# Designing a nanobody against ribonuclease P protein component 2

Ribonuclease P protein component 2 is a subunit of the enzyme that trims the 5′ ends of precursor tRNAs. The site is a largely hydrophobic patch of helices beside a β-strand.

Target sequence: MEQYKKLKILSPTLREKERYISFKIISEEPVVYSDLESVIWSTLLEFYGELGMSQMSLRIVKNLYNENGQTSVIKCNNKSVPKVIAGLGLITRLGESRVVFKILKVSGTIKSLNLK

Starting nanobody: QVQLQESGGGLVQPGSSLRLSCAASGFTDGYSLQHWVRQAPGKGPEWVSIIDNEDDRTNYATSVKGRFSISRDNPSKTLYLQMNSLRPEDSAVYYCARLTVTVDDEDLPVKIKYYRGQGTQVTVSS

The predicted pose of the binder on its target:
Amino acid sequence: MEQYKKLKILSPTLREKERYISFKIISEEPVVYSDLESVIWSTLLEFYGELGMSQMSLRIVKNLYNENGQTSVIKCNNKSVPKVIAGLGLITRLGESRVVFKILKVSGTIKSLNLK
Amino acid sequence: QVQLQESGGGLVQPGSSLRLSCAASGFTDGYSLQHWVRQAPGKGPEWVSIIDNEDDRTNYATSVKGRFSISRDNPSKTLYLQMNSLRPEDSAVYYCARLTVTVDDEDLPVKIKYYRGQGTQVTVSS
């Protein structure tokens, strides 16, 4: 209880800044969310290891996944953005399908991503 | 002008060793993942090993862990892959690659560039 209150009153300079990365999934077959989440986690875990992965505060924003448009959003801390983007750039397969992740925008807020 | 040039491939017998080299030129400083990717005929690309330029952190695909070793030499701007105990399933074209990412903190402009060399053939056959 008190720990949550102290976290809320911390100055912005003491908190890690959050960033949102929007991207398009270009693939041979449309990708479903569960497969997307699995390939991102497994690939980044394999490349960066458990410690590197834990330092990213990485979360895929499930409610912003657009199946028809094949776009999605990842949240992570600001210092990890280059590593997350680099890790996404290394993903070339999802199962038997070839895939490419095209970065659309990086922003401090979901609103500034200009999602449809 | 950015260039990546692989060398050191060849035809060897199972159990042999090879060392691949990748000379890099024209790159500016920034965060980068330097890595080896291989592609066998009729298969998709497979990452092999990765080293970042910040802490020289390395990682390996499970299929090569314990047999392959990635390293960098900053003065010569060369990336290496030492391949030991080679197997027929290691036969592929090996590409040296570099992913660079630059992000300004406040305005969040992102520059992402992927570079790959022409590849060097490794064939492991008895």
């Amino acid at each position: 209880m008190e720990q949550y209150k102290k976290l809320k009153i911390l100055s912005p300079t003491l908190r890690e800044k959050e960033r949102y990365i929007s991207f398009k999934i270009i693939s041979e077959e449309p990708v479903v969310y569960s497969d997307l989440e699995s390939v991102i986690w497994s690939t980044l875990l394999e490349f960066y290891g458990e410690l590197g992965m834990s330092q990213m505060s990485l979360r895929i924003v499930k409610n912003l996944y657009n199946e028809n448009g094949q776009t999605s959003v990842i949240k992570c801390n600001n210092k990890s953005v280059p590593k997350v983007i680099a890790g996404l750039g290394l993903i070339t397969r999802l199962g038997e399908s070839r895939v490419v992740f095209k970065i659309l925008k990086v922003s401090g807020t979901i609103k500034s991503l200009n999602l449809k | 002008q950015v260039q990546l040039q692989e060398s050191g491939g060849g035809l060897v017998q199972p159990g042999s060793s090879l060392r691949l080299s990748c000379a890099a030129s024209g790159f500016t400083d920034g965060y980068s993942l330097q890595h080896w990717v291989r592609q066998a005929p009729g298969k998709g690309p497979e990452w092999v090993s990765i080293i970042d330029n910040e802490d020289d952190r390395t990682n390996y695909a499970t299929s090569v862990k314990g047999r392959f070793s990635i390293s960098r030499d900053n003065p010569s701007k060369t990336l290496y892959l030492q391949m030991n105990s080679l197997r027929p399933e290691d036969s592929a074209v090996y590409y040296c690659a570099r992913l660079t990412v630059t992000v300004d903190d406040e305005d969040l402009p992102v520059k992402i560039k992927y570079y790959r060399g022409q590849g060097t053939q490794v064939t492991v056959s008895s």

All structures and changes in binding here are computed, not measured. Numbering is sequential along each chain, without an antibody scheme.

Initially, the binder's CDR1 lies against target Pro82, Lys83 and Ala86, CDR2 covers Phe47 and Leu90, and CDR3 reaches across Ile85 to the strand. Each step modifies the parent, the best design so far. Substituted residues are always the binder's, and their contact partners the target's.

## Step 1

The substitutions are tyrosine 31 to aspartate, histidine 35 to isoleucine, aspartate 105 to tryptophan and leucine 108 to isoleucine. Tyr31 touches Pro82, Lys83 and Ala86, and Asp105 forms a backbone hydrogen bond with Arg19. The others lack steady partners.

Predicted affinity decreases. No reliable pose emerges, though losing the Tyr31 ring may contribute.

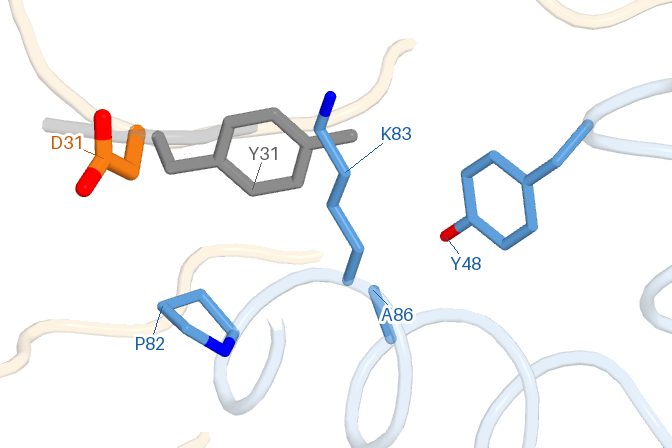
Tyrosine 31 to aspartate is overlaid on the parent's pose, old side chain gray and new orange, with target Tyr48, Pro82, Lys83 and Ala86 blue. In every panel, a dashed line is a polar contact in that particular model; the text counts only contacts that most of the models share.

## Step 2

This step changes histidine 35 to tryptophan and valine 110 to proline. His35 has no steady partner, while Val110 touches Ile85 and Val106.

The variant comes out ahead in predicted affinity and becomes the parent. Trp35 reaches Leu90, and Pro110 adds Ile103 to valine's contacts. Either gain in hydrophobic coverage could be responsible.

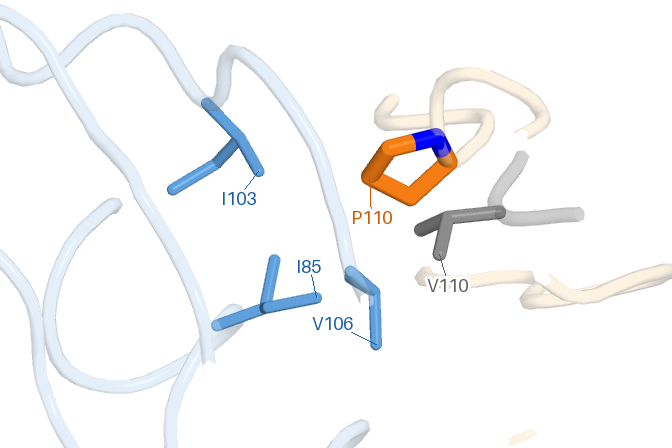
Valine 110 to proline appears beside target Ile85, Ile103 and Val106.

## Step 3

The variant combines tyrosine 31 to asparagine, arginine 57 to lysine, valine 101 to isoleucine and tyrosine 114 to glycine. Tyr31 and Arg57 hydrogen-bond to Tyr48, and Tyr114 to the Gly89 backbone. Val101 touches Pro82, Ile85 and Ala86.

It is predicted to bind far worse and cannot be placed confidently. Disrupted hydrogen bonds are one possible cause.

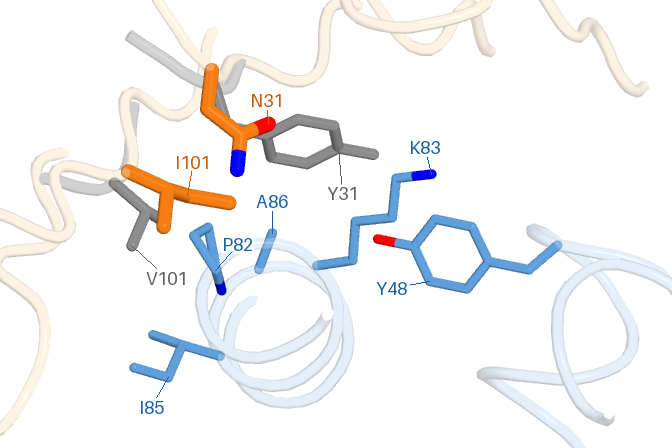
Valine 101 to isoleucine and tyrosine 31 to asparagine are overlaid near target Tyr48, Pro82 and Ile85.

## Step 4

The changes are aspartate 55 to glutamate, arginine 57 to tyrosine, glutamate 106 to aspartate and lysine 111 to threonine. Asp55 forms a salt bridge with Lys83, Arg57 meets Tyr48, and Glu106 contacts Ser107 and Gly108. Lys111 has no steady partner.

A large enhancement in predicted binding follows, making this the parent. Tyr57 lies against Phe47, Tyr48, Gly52 and Lys83, while the other new residues make no steady contact. A ring plausibly suits this aromatic patch, though its contribution is not isolated.

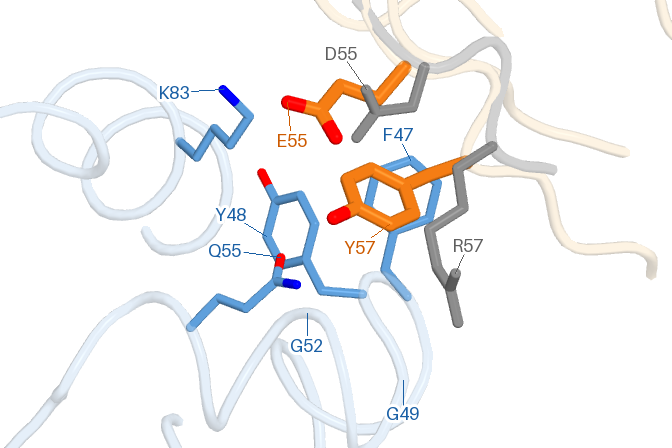
Arginine 57 to tyrosine and aspartate 55 to glutamate appear with target Phe47, Tyr48, Gly52 and Lys83.

## Step 5

This step changes threonine 58 to leucine and asparagine 59 to tyrosine. Both originals graze Phe47, and Asn59 also brushes Glu46.

Predicted affinity falls. Tyr59 hydrogen-bonds to Glu46 and rests on Phe47, but CDR3 contacts from Pro109 to Leu104 and Ile112 to Gly89 disappear, perhaps outweighing the gains.

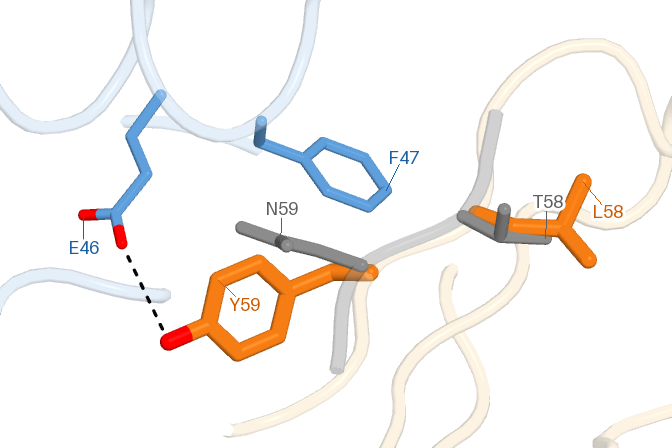
Asparagine 59 to tyrosine and threonine 58 to leucine appear beside target Glu46 and Phe47.

## Step 6

The substitutions are tyrosine 31 to tryptophan, glutamate 54 to tyrosine, tyrosine 57 to isoleucine and leucine 99 to isoleucine. The first three originals contact Lys83, Glu54 through a salt bridge. Leu99 touches Ala86 and Gly89.

The binder is expected to bind far less readily. Trp31 keeps tyrosine's partners, but the pose shifts, the salt bridge goes and both isoleucines cover less, which probably matters.

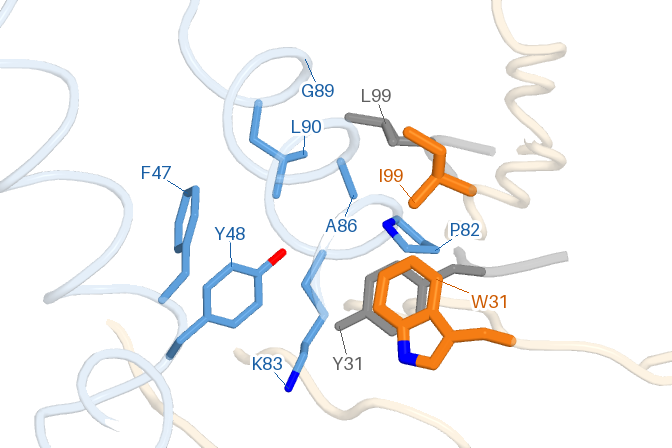
Tyrosine 31 to tryptophan and leucine 99 to isoleucine appear with target Pro82, Lys83, Ala86 and Gly89.

## Step 7

This step pairs valine 101 to isoleucine with proline 110 to tyrosine. Both originals touch Ile85.

Computed affinity decreases sharply. Tyr110 hydrogen-bonds to Arg19 but leaves Ile85, and Ile101 trades Ala86 for Pro82. The pose shifts, possibly to accommodate the added bulk.

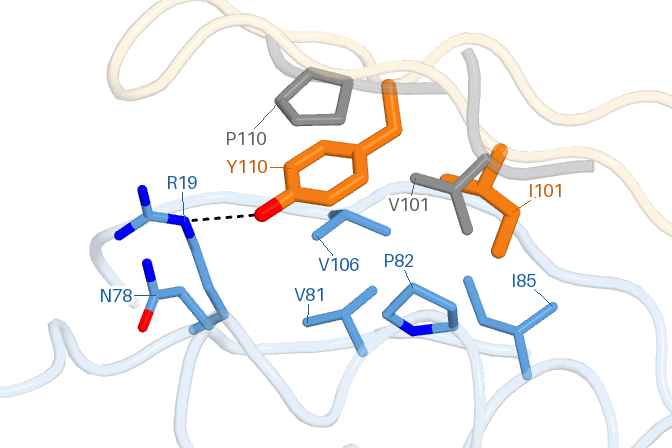
Proline 110 to tyrosine and valine 101 to isoleucine are overlaid near target Arg19, Ile85 and Val106.

## Step 8

The changes are isoleucine 50 to leucine, glutamate 54 to aspartate, tyrosine 57 to asparagine and tyrosine 114 to isoleucine. The originals contact Phe47 and Leu90, Lys83, the aromatic patch, and Gly89, respectively.

Predicted affinity comes out far behind the parent's. Leu50 loses Leu90, Asp54 loses the salt bridge, and Asn57 and Ile114 only skim the target, suggesting insufficient reach.

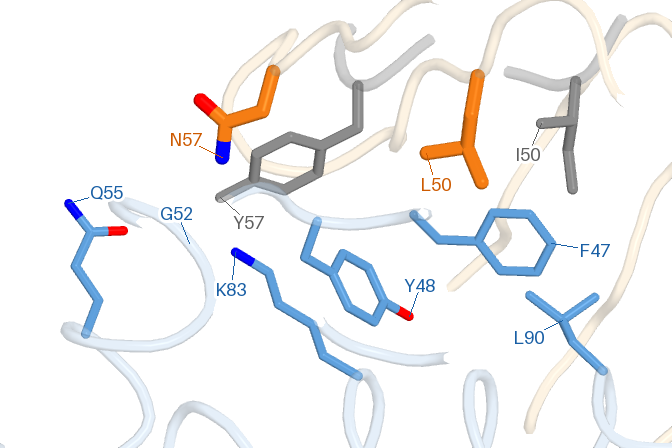
Tyrosine 57 to asparagine and isoleucine 50 to leucine appear with target Phe47, Tyr48, Lys83 and Leu90.

## Step 9

The variant combines leucine 33 to aspartate and glutamate 54 to histidine. Leu33 sits against Phe47, Ala86 and Leu90, while Glu54 pairs with Lys83.

It is predicted to bind far worse, with no dependable pose. Burying a charge among hydrophobic residues and removing a salt bridge could both be costly.

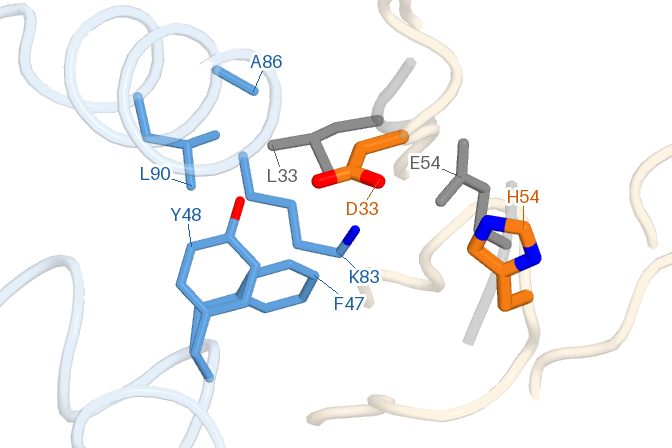
Leucine 33 to aspartate and glutamate 54 to histidine are overlaid near target Phe47, Lys83 and Leu90.

## Step 10

This step changes tyrosine 31 to leucine and leucine 99 to threonine. Both originals rest on Ala86 and nearby helix residues.

Severe impairment of predicted binding follows. The pose is uncertain, but smaller side chains may cover this helix poorly.

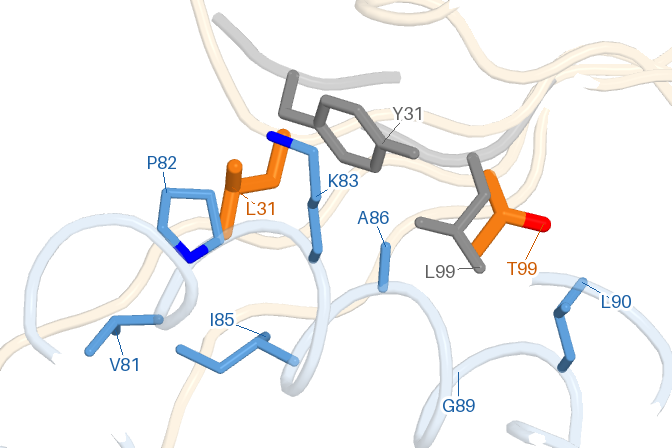
Tyrosine 31 to leucine and leucine 99 to threonine are overlaid near target Pro82, Ala86 and Gly89.

## Step 11

The substitutions are tyrosine 31 to serine, isoleucine 50 to leucine, aspartate 52 to methionine and valine 101 to phenylalanine. Tyr31 and Val101 share Ala86, while Ile50 and Asp52 share Phe47.

Modelled affinity falls steeply. Without a reliable pose, contacts cannot explain why.

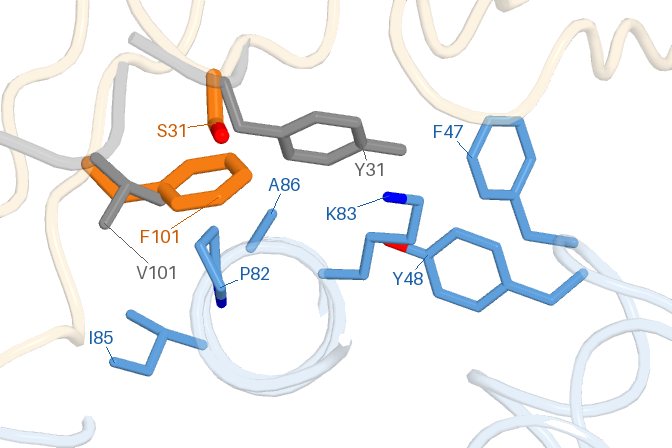
Tyrosine 31 to serine and valine 101 to phenylalanine are overlaid near target Pro82, Ile85 and Ala86.

## Step 12

The changes are tyrosine 31 to asparagine, tyrosine 57 to histidine, leucine 99 to isoleucine and tyrosine 114 to phenylalanine. Tyr57 covers the aromatic patch, and the others line the helix from Pro82 to Gly89.

The binder is expected to bind far less readily. In a shifted pose, His57 hydrogen-bonds to the Tyr48 backbone, but Asn31 and Phe114 lack steady partners, a likely cost.

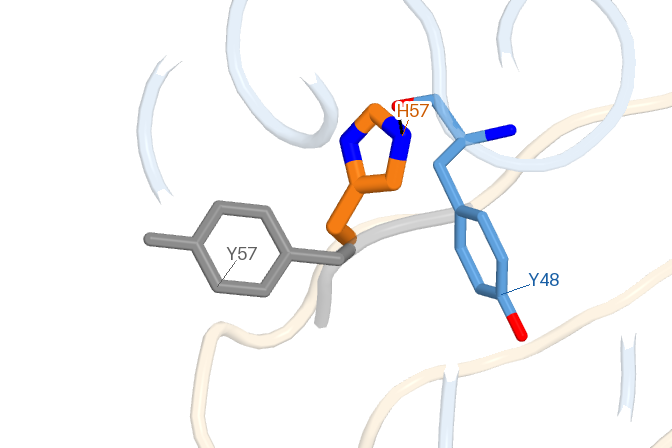
Tyrosine 57 to histidine is overlaid beside target Tyr48.

## Step 13

This step pairs tyrosine 31 to asparagine with leucine 99 to valine. Together the originals cover Pro82, Lys83, Ala86 and Gly89.

Predicted affinity decreases greatly. The pose shifts, Asn31 disengages and Val99 only brushes Pro82 and Ala86, suggesting that these side chains are too short.

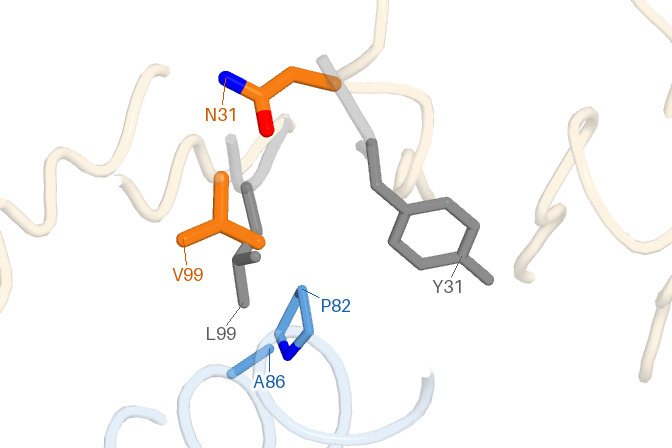
Tyrosine 31 to asparagine and leucine 99 to valine are overlaid near target Pro82 and Ala86.

## Step 14

The variant combines aspartate 52 to leucine, leucine 99 to asparagine, proline 110 to leucine and tyrosine 114 to threonine. Asp52 touches Phe47, Pro110 touches Ile85 and Val106, and Leu99 and Tyr114 share Gly89.

It comes out far behind in computed affinity. No trustworthy pose results, though poorer packing around Gly89 is plausible.

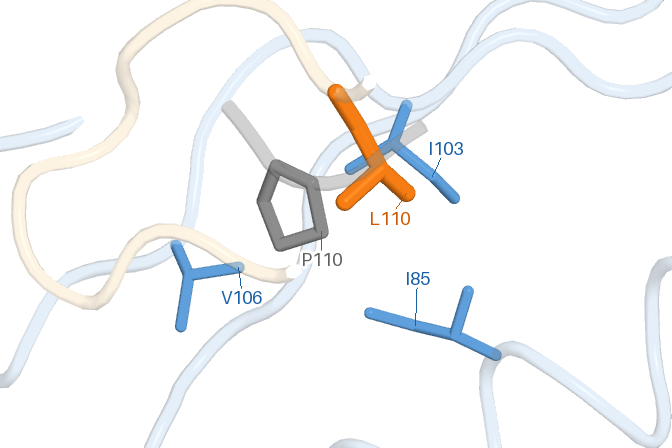
Proline 110 to leucine is overlaid near target Ile85, Ile103 and Val106.

## Step 15

The substitutions are leucine 33 to isoleucine, isoleucine 50 to tryptophan, aspartate 52 to valine and proline 109 to asparagine. The first three originals share Phe47, while Pro109 touches Ile103 and Leu104.

The variant is predicted to bind worse. The pose shifts, with Ile33 and Val52 meeting Tyr48 and Trp50 reaching Glu46. Asn109 leaves the strand and binder Glu54 loses its salt bridge, and either may contribute.

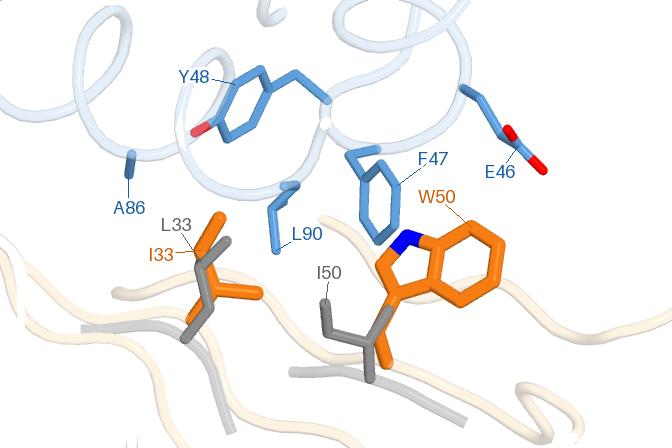
Leucine 33 to isoleucine and isoleucine 50 to tryptophan appear with target Glu46, Phe47, Tyr48 and Leu90.

## Step 16

This step changes isoleucine 50 to serine and isoleucine 51 to phenylalanine. Ile50 spans Phe47 and Leu90, while Ile51 grazes Phe47.

A large impairment of predicted binding follows. Ser50 retains only Phe47, and Phe51 has no steady partner. Binder Glu54 loses Lys83 and Tyr57 loses Phe47, suggesting wider disturbance of CDR2.

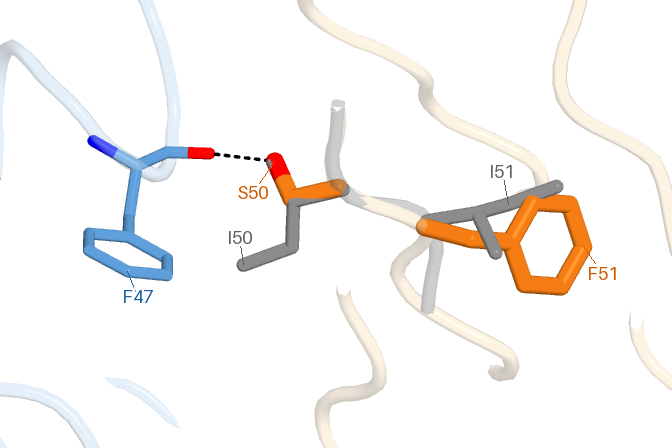
Isoleucine 50 to serine and isoleucine 51 to phenylalanine are overlaid beside target Phe47.

## Step 17

The changes are valine 101 to phenylalanine and proline 109 to tryptophan. Val101 touches Ile85 and Ala86, and Pro109 touches Ile103 and Leu104.

Predicted affinity falls sharply. The variant cannot be placed reliably, perhaps because the large rings crowd the interface.

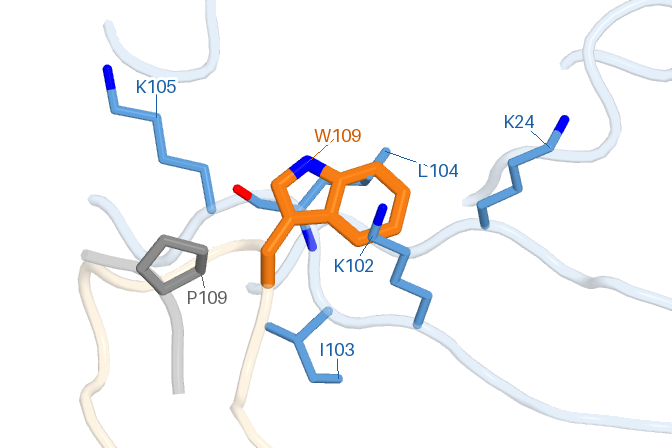
Proline 109 to tryptophan is overlaid near target Ile103, Leu104 and Lys105.

## The resulting design

The overall best is the step 4 variant, which carries the substitutions of steps 2 and 4: Trp35, Glu55, Tyr57, Asp106, Pro110 and Thr111. It is predicted to bind far better than the start, with moderate confidence in the modelled interface.

Final sequence: QVQLQESGGGLVQPGSSLRLSCAASGFTDGYSLQWWVRQAPGKGPEWVSIIDNEEDYTNYATSVKGRFSISRDNPSKTLYLQMNSLRPEDSAVYYCARLTVTVDDDDLPPTIKYYRGQGTQVTVSS

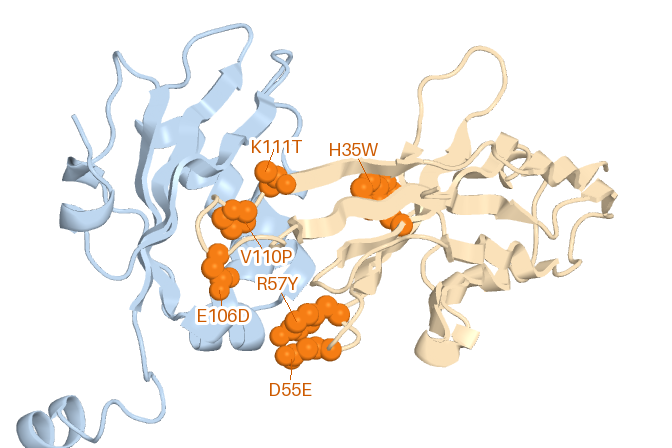
The whole complex shows the target in pale blue and the binder in pale orange, with side chains that differ from the start as orange spheres.

## What the predictions favor

Substitutions always come in groups here, so preferences at single positions are inferences.

On the target's helices, the predictions favor tyrosines at binder positions 57 and 31, the first against Phe47 and Tyr48 and the second against Pro82, Lys83 and Ala86. The binder's aliphatic Leu33, Ile50, Leu99 and Val101 cover the hydrophobic center. Toward the strand, its compact Pro109 and Pro110 fit well, with Ile112 against target Ile85 and Gly89. Binder Glu54 supplies an acid long enough to reach Lys83, and Tyr114 a hydrogen bond to the Gly89 backbone. Trp35 is retained but makes no steady contact in the final model.

The predictions argue against shrinking binder residues 31 or 57, replacing Leu99, putting polar side chains at 33 or 50, and adding bulk at 101, 109 or 110. New hydrogen bonds at the rim do not appear to repay lost hydrophobic packing.